The starting design is a 118-residue nanobody modelled against a bacterial transcriptional regulator of the HxlR family.

Target sequence: MQTWSAGWTAGSRGPLEGDSQGGAADRAREIVGRVGDKWTVAVVHALGNGPLRFTEIRRGVDGISQRMLTTTLRALERDGLVLRTVYPEIPPRVDYELTPVGRSLLDTLWLLMNWAVVHTEDIDRARREYDAK

Starting nanobody: QVQLQESGGGLVQAGGSLRLSCAASGSTDHIFAMGWYRQAPGKEREFVAAIISYGSTFYADSVKGRFTISRDNAKNTVYLQMNSLKPEDTAVYYCAVWRLGGTLRVYWGQGTQVTVSS

Modelled complex:
């Protein structure tokens, strides 16, 4: 099972690092790191077609534990990517759904994944050349 | 495991149209995206178009305005309408399906030949 981890936050020298406002660069680094987490990506995808309850999300994400789903949803809610809604029923019903910002992240995830697929042969060739030294 | 069946390729004159289809079967839950790549003789495989489970679409610059991708979610089938075809569009077209249930998996079709004569 392959997980993404973001190395972007260390040693980066780009337009965001030169931004006198500082905060945008921090948000970019944090979100890029989140995109590298396999559970985050899978949960965002599961919510792509509308609101779901916790158990429905868990069924839609192969292998996620209850603890990991709770942690992932909490982080997504904190970042404003997921909206958690409590309905006053008996027992209370809780729904999770992507916010508009959360939905826009799916497009960014696709672009990154496509980049990786398009460049697979280039990367494999570079690795073979490096390893042959 | 996802199996892909492509159809609709063939020979067409420049300026003509073709419609490609790709039906996915097997483990078709959790499909994140479906799309098309192509490979011409002596060239590397290149991206053509994709549609995300959500409905967002992406196109290579070389096909924008001429190709339209669409999806029938109930049938797990993706379509590529190719209009105003050019000889440069000649290639083997491969359907690709991205499945994301926990681990990302990409599945490829066998390819269908599209030949555009001048």
């Amino acid at each position: 099972m392959q997980t993404w981890s973001a190395g972007w936050t260390a040693g980066s020298r780009g337009p965001l690092e030169g931004d006198s406002q500082g905060g945008a660069a921090d948000r970019a680094r944090e979100i890029v790191g989140r995109v590298g987490d396999k559970w985050t990506v899978a949960v965002v995808h599961a919510l792509g077609n509308g609101p779901l309850r916790f158990t429905e999300i868990r069924r839609g994400v192969d292998g996620i534990s209850q603890r990991m789903l709770t942690t992932t949803l909490r982080a997504l809610e904190r970042d404003g990517l997921v909206l958690r809604t409590v309905y006053p029923e008996i027992p209370p019903r809780v729904d999770y759904e992507l916010t508009p910002v959360g939905r826009s992240l799916l497009d960014t995830l696709w672009l990154l994944m496509n980049w990786a697929v398009v460049h697979t042969e280039d990367i494999d060739r570079a690795r073979r050349e490096y390893d042959a030294k | 495991q996802v199996q892909l069946q492509e159809s609709g390729g063939g020979l067409v004159q420049a300026g003509g149209s073709l419609r490609l289809s790709c039906a996915a079967s097997g483990s078709t839950d959790h499909i994140f995206a479906m799309g098309w790549y192509r490979q011409a003789p002596g060239k590397e495989r290149e991206f053509v178009a994709a549609i995300i489970s959500y409905g967002s679409t992406f196109y290579a610059d070389s096909v924008k305005g001429r190709f339209t991708i669409s999806r029938d979610n109930a049938k797990n089938t993706v379509y590529l309408q190719m209009n105003s075809l050019k000889p440069e569009d000649t290639a083997v077209y491969y359907c690709a399906v991205w499945r994301l249930g926990g681990t990302l998996r990409v599945y490829w079709g066998q390819g269908t030949q599209v030949t555009v004569s001048s």

The nanobody sits mainly on a target helix bearing Trp110, Met113 and Val117, with its three CDR loops and several framework residues all taking part. Nanobody Phe32, Phe47, Ala50, Ile52, Phe58 and Trp98 surround the target's Trp110, while CDR1 and CDR3 also reach the target's His45.

All structures and outcomes here are computed rather than measured, each effect coming from a comparison of predicted interface scores. Every mutant is made from and compared with the best design so far, called the reference. Replacements are always in the nanobody, and numbering runs sequentially along each chain.

## Tyr54Trp and Gly101Ala

Q: What do Tyr54Trp and Gly101Ala do together? In CDR2, Tyr54 touches target Gly48 and hydrogen-bonds to Arg103. In CDR3, Gly101 makes a backbone hydrogen bond with target Asp62.

A: The score is about level, so the reference stays. Trp54 shifts to target Leu106 and hydrogen-bonds to Asp107, while Ala101 keeps the backbone bond. One set of contacts seems to be traded for a comparable one.

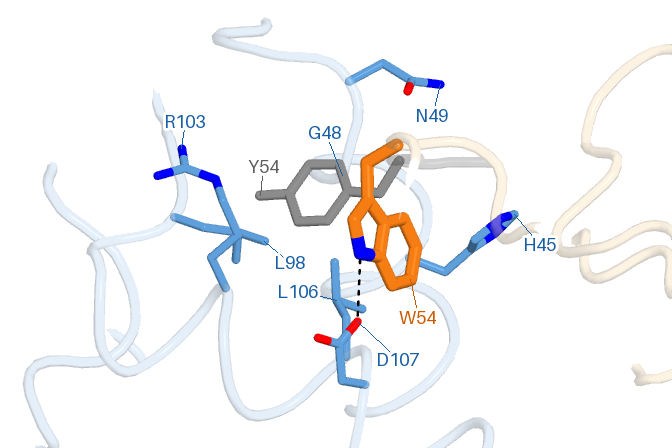
Tyr54Trp near target Arg103, Leu106 and Asp107, with the old side chain gray, the new one orange and target residues blue. Here and below, any dashes link polar atoms that lie close in one sampled model; the description keeps to bonds found in a majority of the models.

## Gly102Ala

Q: CDR3's Gly102 only grazes target Lys38 and Asp62. What comes of Gly102Ala?

A: The mutant is equivalent by the score and is set aside. Ala102 finds no steady partner, and the hydrogen bonds from nanobody Tyr54 and Gly101 disappear, apparently at little cost.

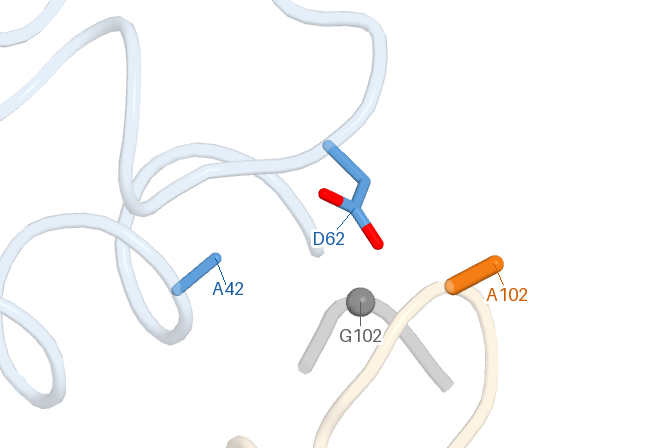
Gly102Ala with target Ala42 and Asp62.

## Gly101Ser

Q: How does Gly101Ser fare, where glycine holds target Asp62 through the backbone alone?

A: It is superior by the score and becomes the reference. Ser101 keeps the backbone bond, rests against Asp62 and adds a second hydrogen bond to it. A hydroxyl suits a carboxylate, which may explain the gain, although nanobody Tyr54 loses a bond to target Arg103.

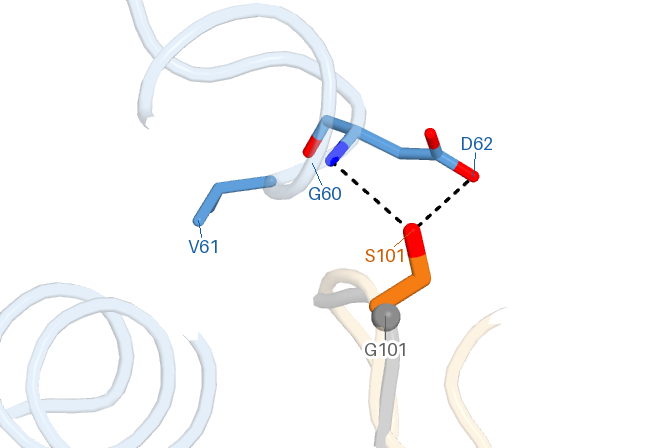
Gly101Ser with target Gly60, Val61 and Asp62.

## Phe58Ser

Q: Phe58 in CDR2 lies against target Asp107, Trp110 and Leu111. What is the effect of Phe58Ser?

A: By the score the mutant is inferior, and Phe58 stays. Serine merely brushes Trp110, probably because it is too small and polar to cover the surface that the ring buries.

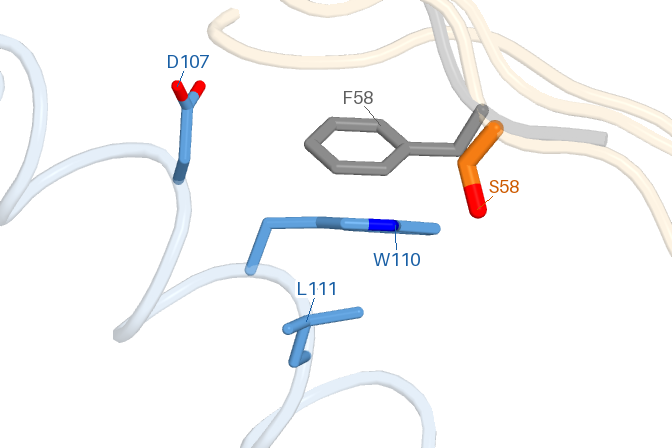
Phe58Ser with target Asp107, Trp110 and Leu111.

## Ile52Phe

Q: What happens with Ile52Phe, at a CDR2 position resting on target Trp110?

A: The result is far inferior by the score and is dropped. The complex cannot be placed with confidence, so there are no new contacts to read. A rigid ring may not fit this crowded spot.

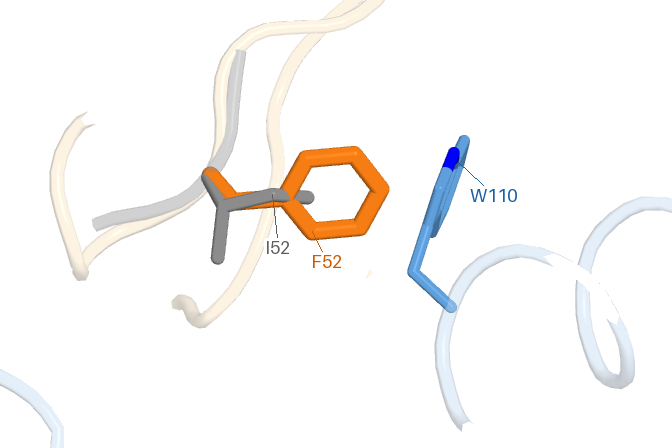
Ile52Phe laid onto the reference pose, beside target Trp110.

## Tyr54Ser

Q: Tyr54 now touches target Gly48, Arg103 and Leu106, and hydrogen-bonds to Asp107 and the Arg103 backbone. What does Tyr54Ser change?

A: The score hardly moves, and the reference stands. Ser54 retains the Leu106 contact and the Asp107 bond, while nanobody Phe32 and Ile52 gain contacts with target Leu109 and Asp107, respectively. The ring appears dispensable.

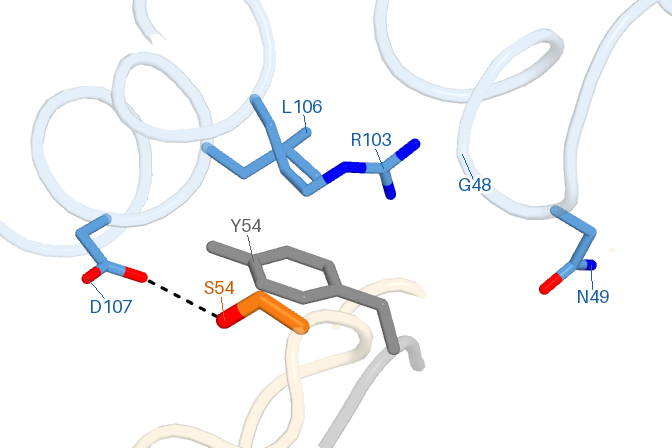
Tyr54Ser with target Gly48, Arg103, Leu106 and Asp107.

## Trp98Phe and Gly102Ala

Q: In CDR3, Trp98 covers target Trp110, Met113, Asn114 and Val117, while Gly102 skims Lys38 and Asp62. How do Trp98Phe and Gly102Ala perform as a pair?

A: The pair is superior by the score, and both replacements are carried forward. Phe98 keeps the three hydrophobic partners and releases Asn114, while Ala102 makes only glancing contacts. Nanobody Ser101 loses both bonds to target Asp62, and Leu100 leaves target Ala42. The smaller ring may fit better, but it is never tested alone and the contacts do not explain the gain.

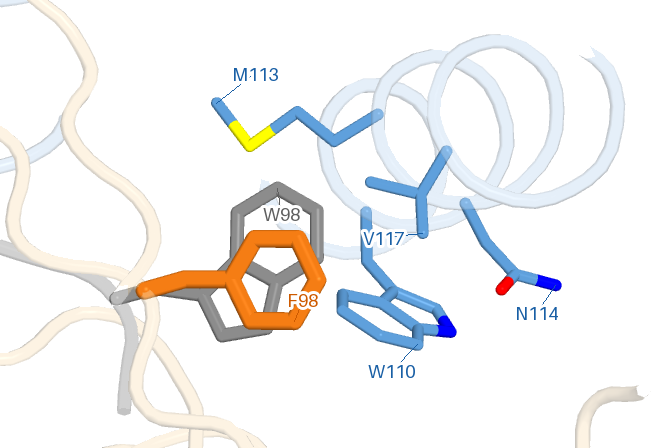
Trp98Phe with target Trp110, Met113, Asn114 and Val117.

## Tyr54Ile

Q: In this reference, Tyr54 hydrogen-bonds to target His45 and touches Gly48, Asn49 and Leu106. Where does Tyr54Ile lead?

A: The score marks this mutant as superior, making it the new reference. Ile54 lies against target Gly48, Arg103 and Leu106 without hydrogen bonds. A compact hydrophobic side chain may fill this site more snugly than a ring or a serine. Nanobody Glu44 also ceases to sit near the like-charged target Glu121, which could help.

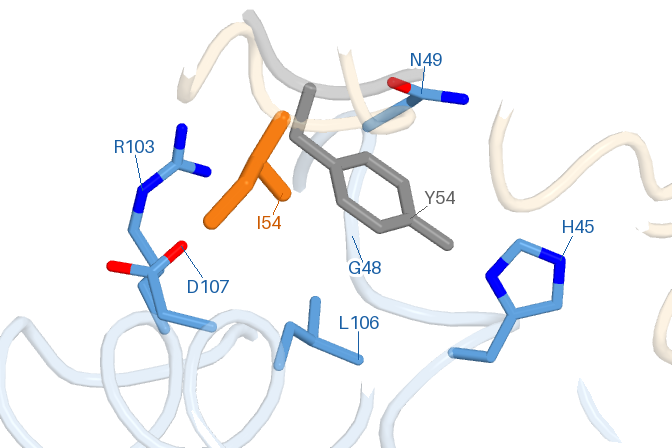
Tyr54Ile with target His45, Gly48, Arg103 and Leu106.

## His30Asn and Ala102Gly

Q: His30 in CDR1 touches target Gly60 and bonds through its backbone to His45, and Ala102 now touches target Trp39. What follows from His30Asn with Ala102Gly?

A: The score is much the same, and neither is adopted. Asn30 keeps the backbone bond but leaves Gly60, and Gly102 makes only faint contacts. Nanobody Ser101 regains its bonds to target Asp62, while Leu100 loses target Met113. Gains and losses may cancel.

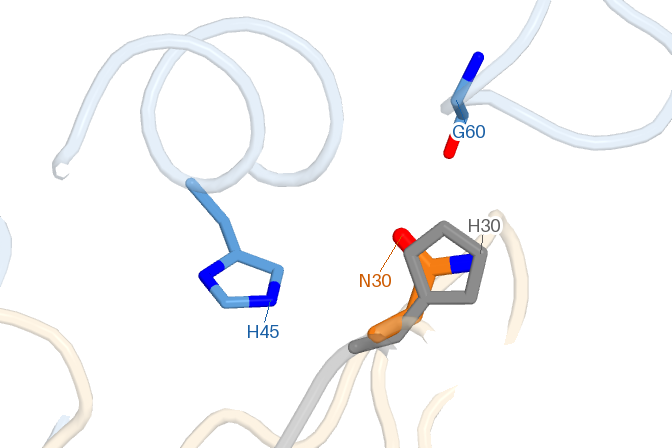
His30Asn with target His45 and Gly60.

## Ile52Phe and Ser53Arg

Q: Ile52 now contacts target Leu106, Asp107 and Trp110, and its neighbor Ser53 grazes target His45 and Asn49. How do Ile52Phe and Ser53Arg fare together?

A: Far inferior by the score, this mutant is discarded. It yields no reliable binding arrangement. Ile52Phe alone does the same in an earlier reference, so the ring is the likely cause.

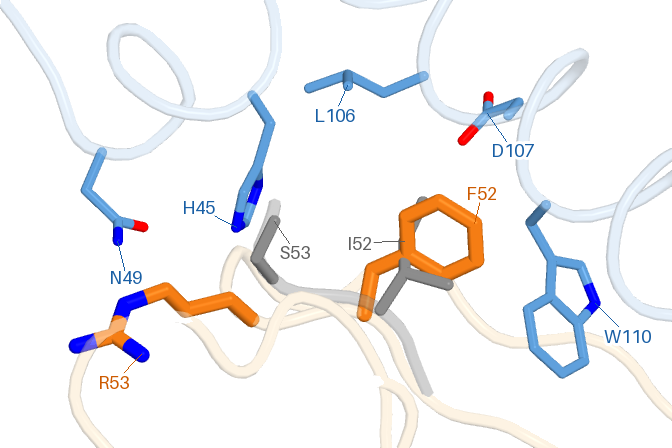
Ile52Phe and Ser53Arg laid onto the reference pose, with target His45, Asn49, Leu106, Asp107 and Trp110.

## Phe32Tyr and Ser53Arg

Q: What about Phe32Tyr with Ser53Arg? CDR1's Phe32 nestles among target His45, Leu106, Leu109, Trp110 and Met113, whereas Ser53 scarcely reaches His45 and Asn49.

A: The combination is inferior by the score and is not kept. Tyr32 retains its neighbors and adds hydrogen bonds to the target backbone at Leu106 and Trp110. Arg53 bonds to target His45 and touches Asn49. However, nanobody His30 loses its bond to target His45, and Leu100 loses target Met113. Burying a hydroxyl or crowding His45 could cost more than the new bonds return, but the two effects cannot be separated.

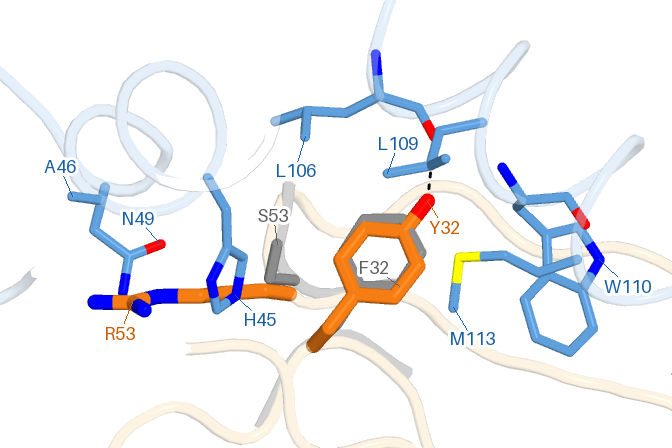
Phe32Tyr and Ser53Arg with target His45, Asn49, Leu106, Trp110 and Met113.

## Ser56Trp

Q: Ser56 in CDR2 hydrogen-bonds to target Asp107. What does Ser56Trp do?

A: The score rates it far inferior, so serine remains. No dependable pose emerges. Tryptophan removes the hydroxyl and probably adds more bulk than fits beside the helix.

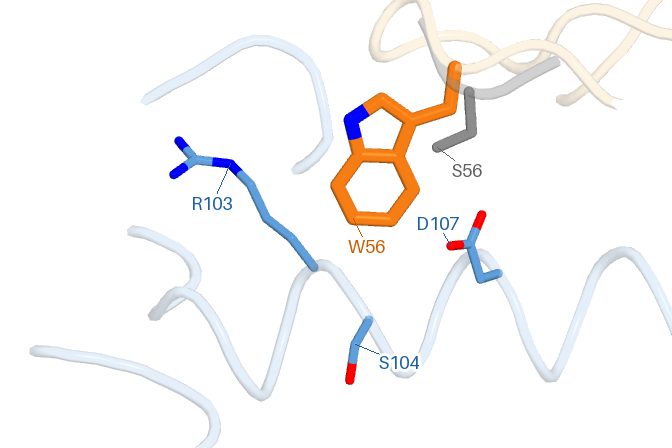
Ser56Trp with target Arg103, Ser104 and Asp107.

## Phe58Pro

Q: With Phe58 still spanning target Asp107, Trp110 and Leu111, what is the result of Phe58Pro?

A: It is inferior by the score, leaving the reference unchanged. Pro58 reaches only Trp110, nanobody Ile52 loses target Leu106, and the backbone bond to target His45 passes from nanobody His30 to Ile31. As with serine, lost coverage is the likely reason, and proline may also distort the strand.

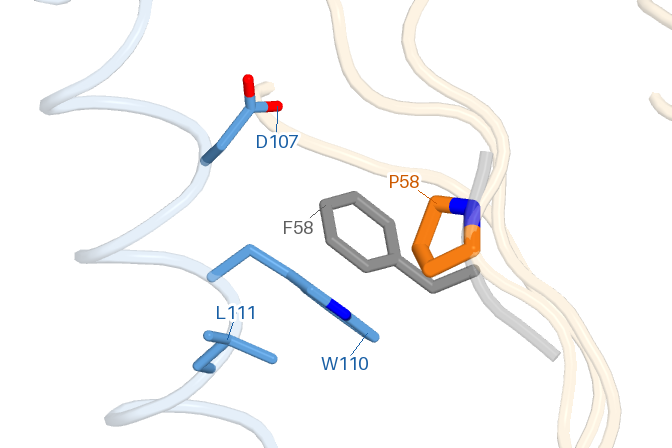
Phe58Pro with target Asp107, Trp110 and Leu111.

## Phe98Gly

Q: Phe98 sits on target Trp110, Met113 and Val117. How does Phe98Gly compare?

A: By the score it is far inferior, and Phe98 is retained. Gly98 has no lasting contact, and nanobody Leu100 slips off target Met113. Removing the ring probably leaves a gap in the hydrophobic core of the interface.

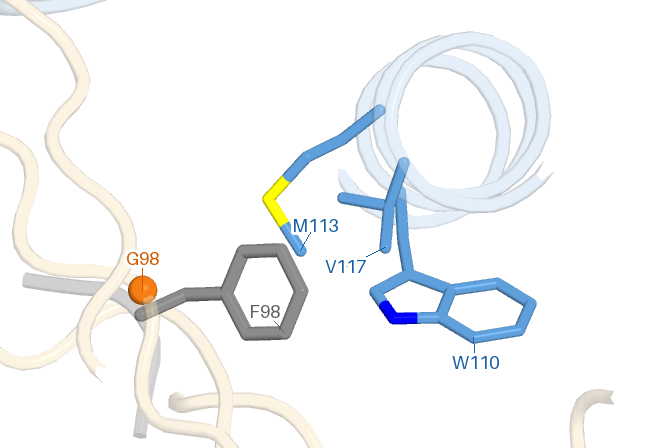
Phe98Gly with target Trp110, Met113 and Val117.

## Arg105Asp

Q: What does Arg105Asp do at a CDR3 position with no steady target contact?

A: The two designs are comparable by the score, and the reference holds. Asp105 also lacks a partner, which probably explains why reversing the charge matters so little. Elsewhere, the bond to target His45 again moves to nanobody Ile31, and nanobody Glu44 approaches target Glu121.

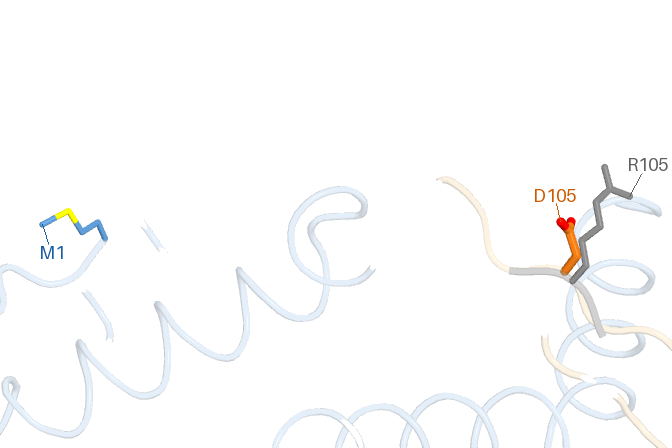
Arg105Asp with target Met1.

## Ile52Leu

Q: How does Ile52Leu fare, given that Ile52 touches target Leu106, Asp107 and Trp110?

A: It comes out about even by the score, and isoleucine stays. Leu52 keeps only the Trp110 contact. An aliphatic side chain of this size seems sufficient, where phenylalanine is not accommodated.

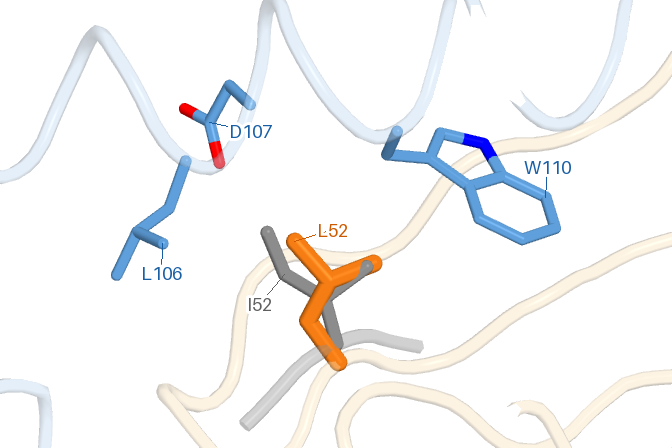
Ile52Leu with target Leu106, Asp107 and Trp110.

## The resulting design

The best design overall carries Tyr54Ile, Trp98Phe, Gly101Ser and Gly102Ala. It is far superior to the start by the score, and its interface is predicted with confidence.

Final nanobody: QVQLQESGGGLVQAGGSLRLSCAASGSTDHIFAMGWYRQAPGKEREFVAAIISIGSTFYADSVKGRFTISRDNAKNTVYLQMNSLKPEDTAVYYCAVFRLSATLRVYWGQGTQVTVSS

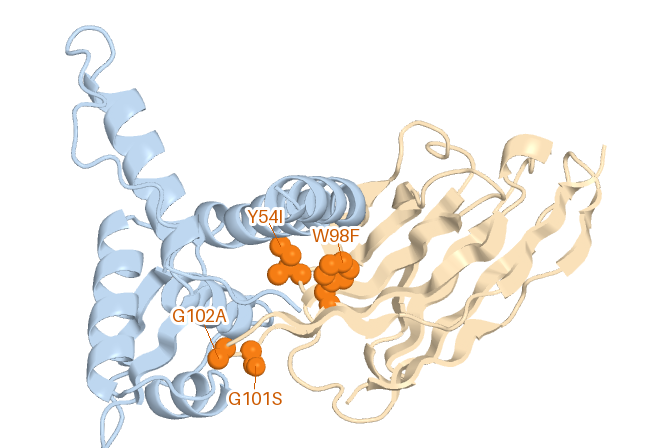
The whole final complex, with the target pale blue, the nanobody pale orange and side chains that differ from the start as orange spheres.

## What this target wants

The predictions favor hydrophobic cover over target Leu106, Trp110, Met113 and Val117. In the nanobody, that means phenylalanine at 32, 58 and 98, isoleucine or leucine at 52, and isoleucine at 54. Framework Tyr37, Phe47 and Trp108 extend the cover, though they are untested.

At the rim, the predictions favor small polar side chains. Nanobody Ser56 bonds to target Asp107, and Ser101 helps when introduced, although its bonds to target Asp62 are absent from the final model. Nanobody positions 30, 102 and 105 appear more tolerant.

The changes to avoid in the nanobody are bulky rings at 52 or 56, small residues at 58 or 98, and Tyr32 combined with Arg53. Across these models, well-fitted packing seems a better guide than extra hydrogen bonds.